# Edits to a nanobody designed against ferrous iron transport protein A

The target was ferrous iron transport protein A from *Clostridium*.

Target sequence: MLPINLVKEGEIVEIQKLALKEDFAKRMMEIGLVAGNKITVVKNDGRCIIISIGESRFALDMTLARKIMIKE

Starting nanobody, numbered sequentially along the chain: QVQLQESGGGLVQAGGSLRLSCAASGYSISNYVMAWYRQAPGKEREFVAAISEDGFLIYADSVKGRFTISRDNAKNTVYLQMNSLKPEDTAVYYCAAIPTGDDDDDDYWGQGTQVTVSS

In silico complex, binder last:
């Protein structure tokens, strides 16, 4: 598994797990960061990642992005 | 706790080669994503290469074909073979261990090793 901050712009990836404690992981799941969901990396400039989940876009800092583990 | 120590940096002429090592202690690195980053003066730290716990490899476009990451879990060590070095590869190189567990742990970082490539 790989952290999402290593994914290039334009890629569609599948979430494998969140490497977060249960309470924080549950909050992230509410926005659609759930194992098995596919998301798009809209932008990745090495400092910040913008992802798209359905019609919504979210900006993640690198600290959080390193905790979103995707299938290889 | 994982402690990481980089070595193998130095001064080298353009076109030359260096092999960096990152020795880990405390815990086995077999369950970590292991990565190299670099930071040149006045620039932000940038990704260089990574190897997943399953052996999947990723390289930054700027180093593809010139650098090779590898791991030796028996020696608890990660390597970066750097060939065809260019002056723009000049930076402090950092080894990182990225946890894959559910613990919300921070990444582990080494102190860095200086690589200087002269023209």

All structures and binding outcomes described here were computed by a structure prediction model, and none was measured experimentally.

## S30→R + F56→Y + D102→E + D106→Y

This mutant was a poorer predicted binder than the starting design, the first baseline. Binder F56 had rested against target L2 and E72, while D102 had formed a salt bridge with target K17 and a backbone hydrogen bond with target K21. Binder S30 and D106 had made little contact. The mutant could not be placed reliably, leaving the cause unclear.

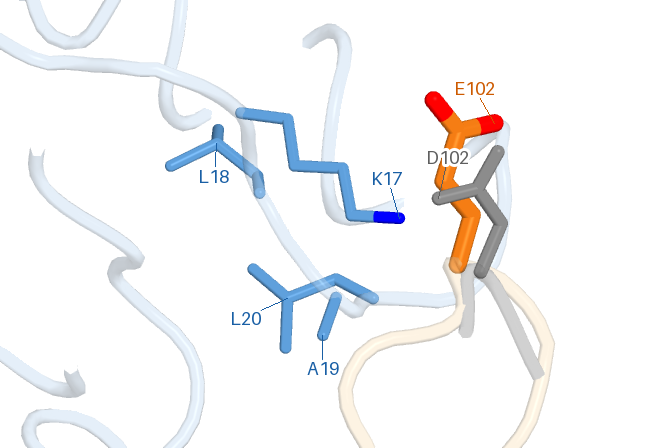
D102→E is shown with target K17, A19 and L20, with the old side chain gray, the new one orange and target residues blue. These views use one predicted model apiece and draw its polar contacts as dashes; the text goes by what most predictions agree on, which may be fewer bonds.

## F56→K + G101→E

Predicted binding was reduced by this pair. The aromatic ring at binder position 56 gave way to a charged side chain, plausibly a poorer partner for target L2. Binder G101 had only grazed target K17 and A19. No dependable complex emerged to separate the effects.

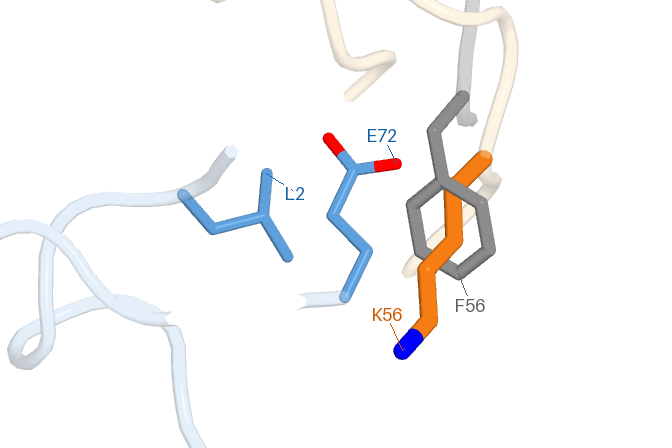
F56→K is shown beside target L2 and E72.

## I58→T + D104→S

These edits came out behind in the prediction. Binder I58 had covered target L2 and L6, a hydrophobic patch that the smaller, polar threonine may suit less well. Serine also removed a negative charge that had lain against target K21. The new binding arrangement was uncertain.

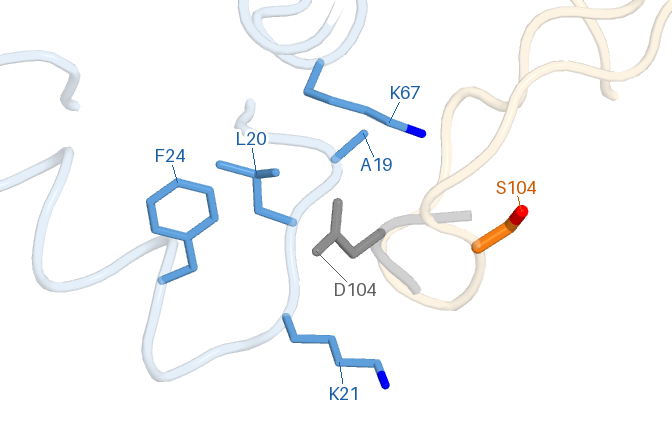
D104→S is overlaid on the baseline pose near target K21 and K67.

## F56→M + P99→E + D104→E + D106→K

The combination was predicted to be harmful. Methionine kept position 56 hydrophobic but removed the ring beside target L2, and glutamate lengthened the acid beside target K21. Binder P99 and D106 had only brushed target A19 and K67, respectively. Without a reliable pose, no single edit could be blamed.

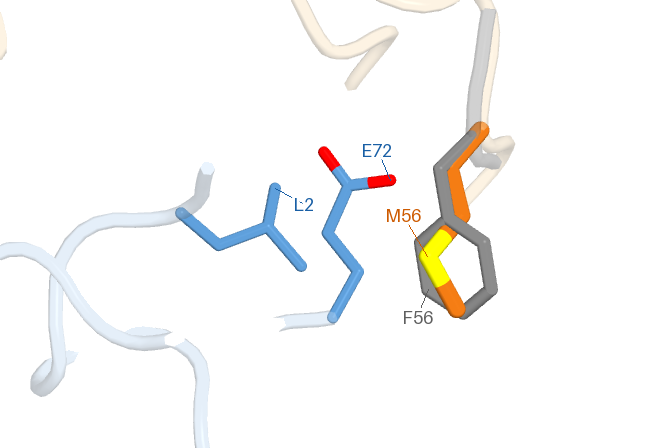
F56→M is superimposed on the baseline pose with target L2 and E72.

## A50→F + F56→R + D102→Y + D105→E

This set was expected to reduce affinity. It added bulk near target L6, replaced the ring against target L2, removed the acid paired with target K17 and altered a residue hydrogen-bonded to target K67. Any of these could have mattered, and the mutant's position on the target remained unresolved.

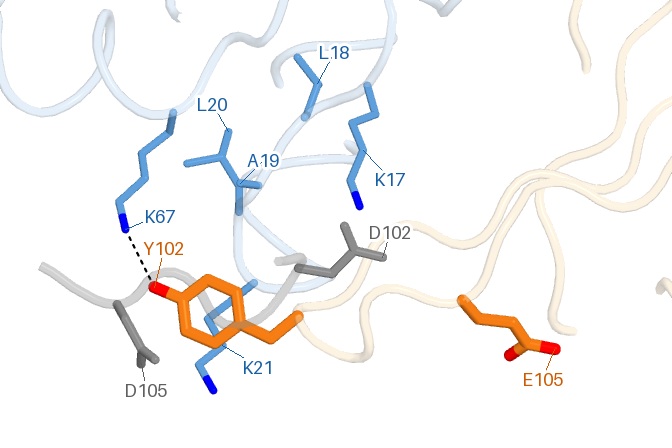
D102→Y + D105→E are shown with target K17, K21 and K67.

## D104→T + D105→G

The mutant fell behind in the prediction, so the starting design remained the baseline. Binder D104 had contacted target K21, and D105 had shared a backbone hydrogen bond with target K67. Removing two acids near these lysines may have weakened electrostatic attraction, although no trustworthy structure was obtained.

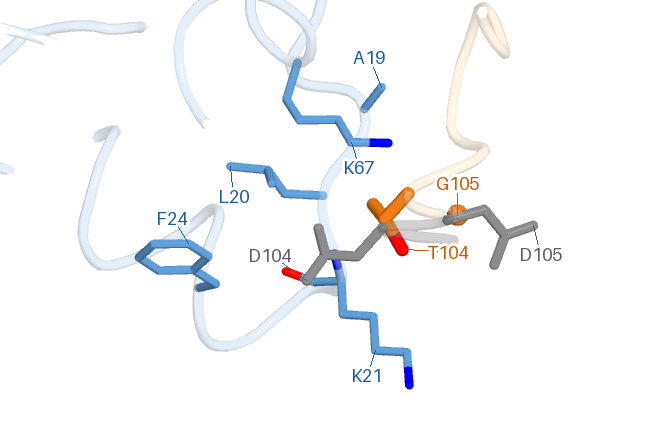
D104→T + D105→G are overlaid on the baseline pose near target K21 and K67.

## D54→S + G101→D

Predicted binding was improved, and both edits were carried forward. In the binder's second antigen-binding loop (CDR2), D54 had sat close to the similarly charged target E72, whereas S54 hydrogen-bonded to it. Exchanging repulsion for a hydrogen bond was a plausible explanation, though this edit was not tested alone. In CDR3, D101 only skimmed target K17, and neighboring D102 lost its backbone hydrogen bond with target K21.

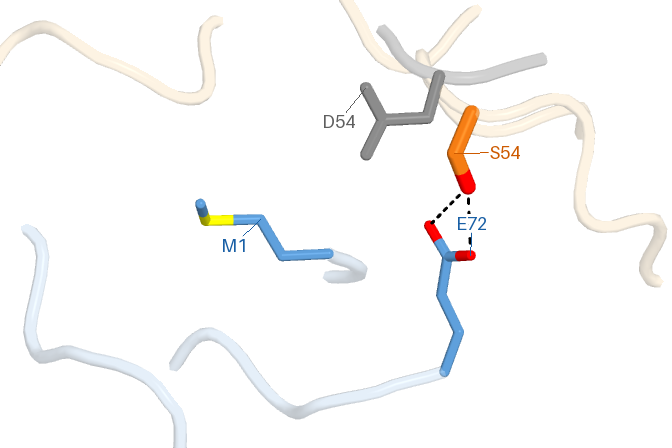
D54→S is shown with target M1 and E72.

## D104→P + D107→F

Against the new baseline, this was a much poorer predicted binder. Phenylalanine could not reproduce the salt bridge from binder D107 to target R66, and proline removed the acid beside target K21 while restricting the loop backbone. Either change might explain why no convincing complex was found.

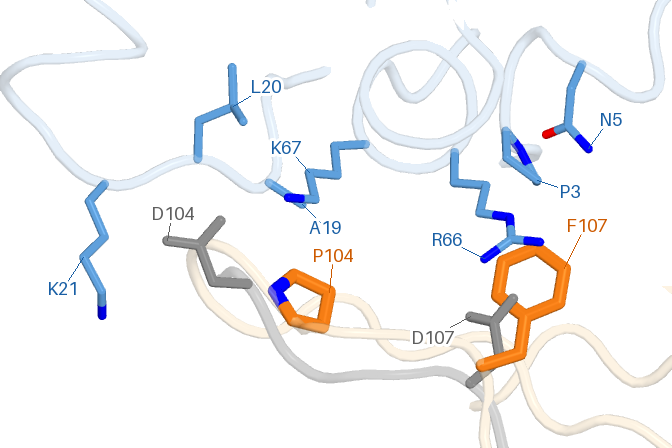
D104→P + D107→F are shown with target K21, R66 and K67.

## V33→M + T100→F

These edits were predicted to be very harmful. Binder V33 had lain against target L2, while T100 had contacted target M1 and M69 and shared a backbone hydrogen bond with target K17. The larger replacements may have crowded these sites, but the modelled pose was too uncertain to show it.

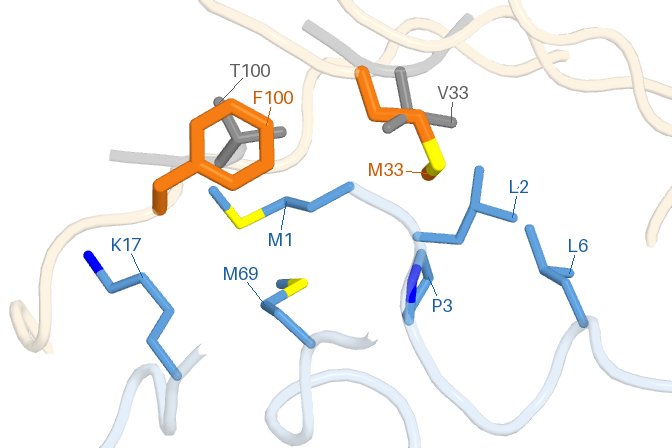
V33→M + T100→F are shown with target M1, L2, P3 and M69.

## E53→W + D104→Q

A large reduction in affinity was expected from this pair. Binder E53 had hydrogen-bonded to the backbone of target M1, despite lying near the acidic target E72. Tryptophan removed that like charge but also the bonding carboxylate, while glutamine neutralized the residue beside target K21. The resulting contacts could not be established.

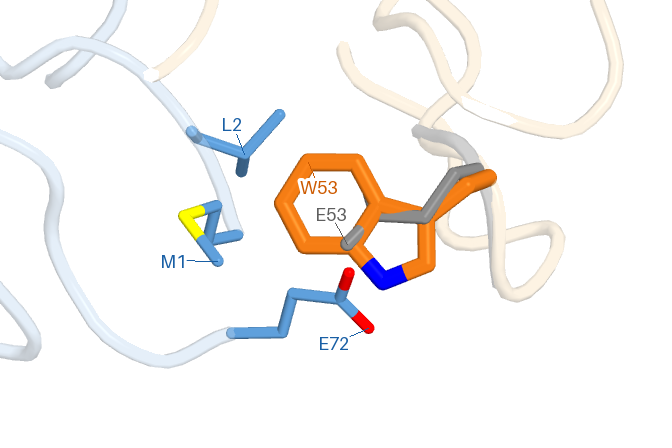
E53→W is superimposed on the baseline pose with target M1, L2 and E72.

## S54→L + I98→M + D103→M + D104→M

This mutant came out far behind in the prediction, with no well-defined pose. Leucine lacked the hydroxyl that had bonded to target E72, and M98 reshaped the side chain against target P3. The other methionines replaced acids near target A19 and K21, where added hydrophobicity may have been a poor substitute for charge.

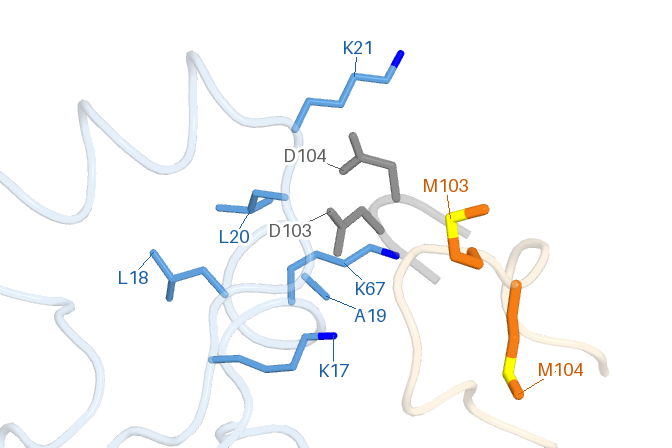
D103→M + D104→M are overlaid on the baseline pose near target A19 and K21.

## F56→S + D104→T

Predicted binding was sharply reduced. Serine was probably too small to replace the ring against target L2 and E72, and threonine offered no negative charge to target K21. The mutant had no reliable placement, so both explanations remained inferences.

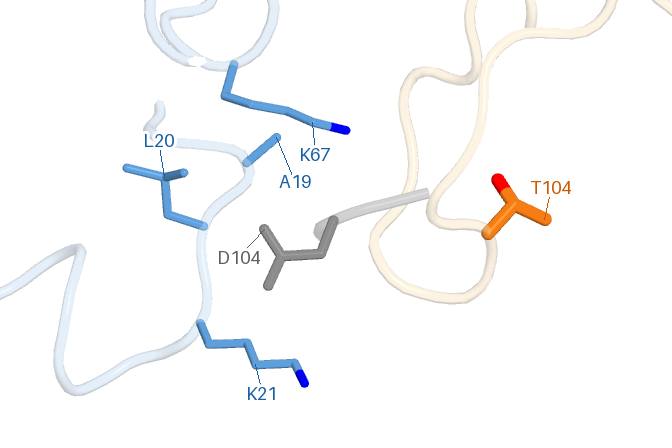
D104→T is laid onto the baseline pose beside target K21 and K67.

## D101→S + D102→E

The pair was predicted to be helpful and entered the baseline. Binder D102 had by then only grazed target A19, whereas E102 formed a salt bridge with target K17 and lay against A19 and L20. Glutamate's extra methylene may have supplied the reach, although S101, with only faint contacts, could also have contributed. Binder D104 exchanged its contact with target K21 for a backbone hydrogen bond to target K67, and V33 lost its packing against target L2.

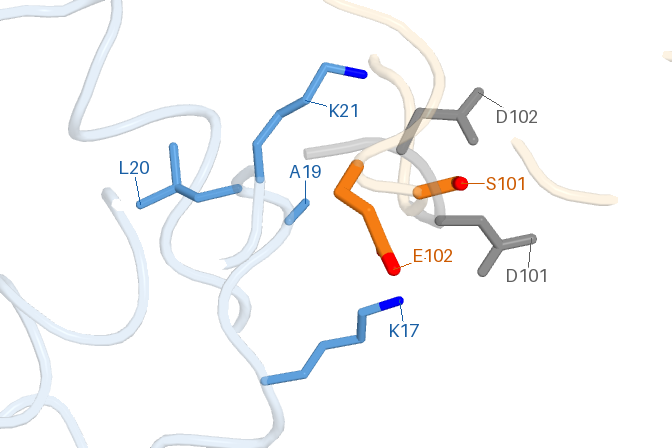
D101→S + D102→E are shown with target K17, A19 and L20, with the old binder laid onto the new pose.

## I58→A + I98→V

Shortening both isoleucines gave a far poorer predicted binder. Binder I58 had contacted target L2, and I98 had contacted target P3. The smaller side chains presumably covered these nonpolar residues less fully, though no clear binding mode emerged.

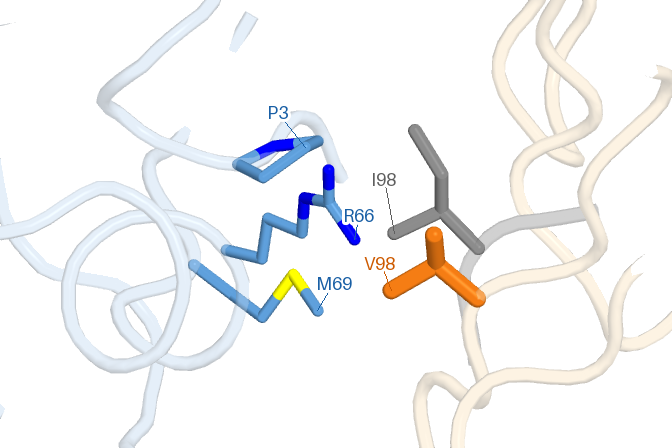
I98→V is shown with target P3, R66 and M69.

## S30→R + F56→Y + L57→T + D104→E

This mutant came out ahead in the prediction and became the baseline. Binder Y56 preserved the ring against target L2 and E72, and E104 kept the backbone hydrogen bond to target K67. Positions 30 and 57 made no steady contact before or after. Apart from binder V33 regaining target L2, the contacts did little to explain the gain. Three of these edits had appeared in losing mutants, suggesting that the surrounding sequence mattered.

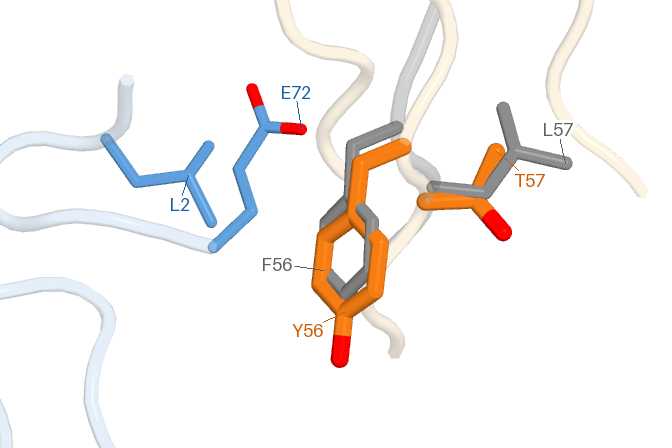
F56→Y + L57→T are shown with target L2 and E72.

## E102→W + E104→Y

These edits were expected to reduce affinity greatly and were not kept. Binder W102 lay against target A19, L20 and K21 but lacked the salt bridge to K17 and the backbone hydrogen bond to K21. Binder Y104 made no lasting contact, and both it and D105 lacked the earlier bonds to target K67. Aromatic packing apparently could not replace these polar interactions.

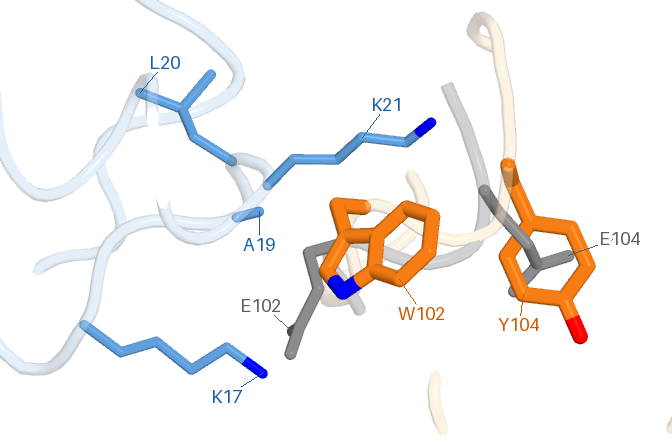
E102→W + E104→Y are shown with target K17, A19, L20 and K21.

## Final design and target preferences

The best design carried S30→R + D54→S + F56→Y + L57→T + G101→S + D102→E + D104→E and was a far better predicted binder than the start.

Final sequence: QVQLQESGGGLVQAGGSLRLSCAASGYSIRNYVMAWYRQAPGKEREFVAAISESGYTIYADSVKGRFTISRDNAKNTVYLQMNSLKPEDTAVYYCAAIPTSEDEDDDYWGQGTQVTVSS

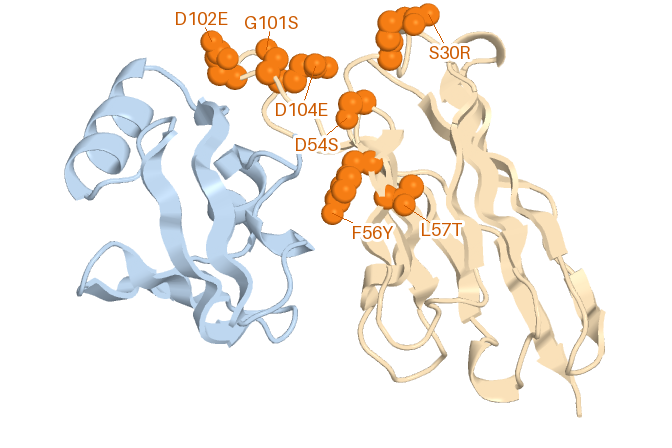
The final complex is shown with the target pale blue, the binder pale orange and side chains differing from the start as orange spheres.

Every mutant combined edits, so preferences at single positions were inferred. The predictions favored hydrophobic coverage of target L2, P3 and L6 by binder V33, F47, I58 and I98, with an aromatic ring at 56. Beside target E72, they favored small hydrogen-bond donors, as in binder S52 and S54, while E53 and T100 engaged target M1.

The target's basic residues were best matched by acids. Binder E102 paired with target K17, D107 with target R66, and the unedited framework residues E44 and D61 with target R47 and K8. Binder E104 and D105 shared backbone hydrogen bonds with target K67. The predictions disfavored combinations that removed the acid at binder position 102, 104, 105 or 107, shortened the isoleucines, lost the ring at 56, or added bulk at 33, 53 and 100.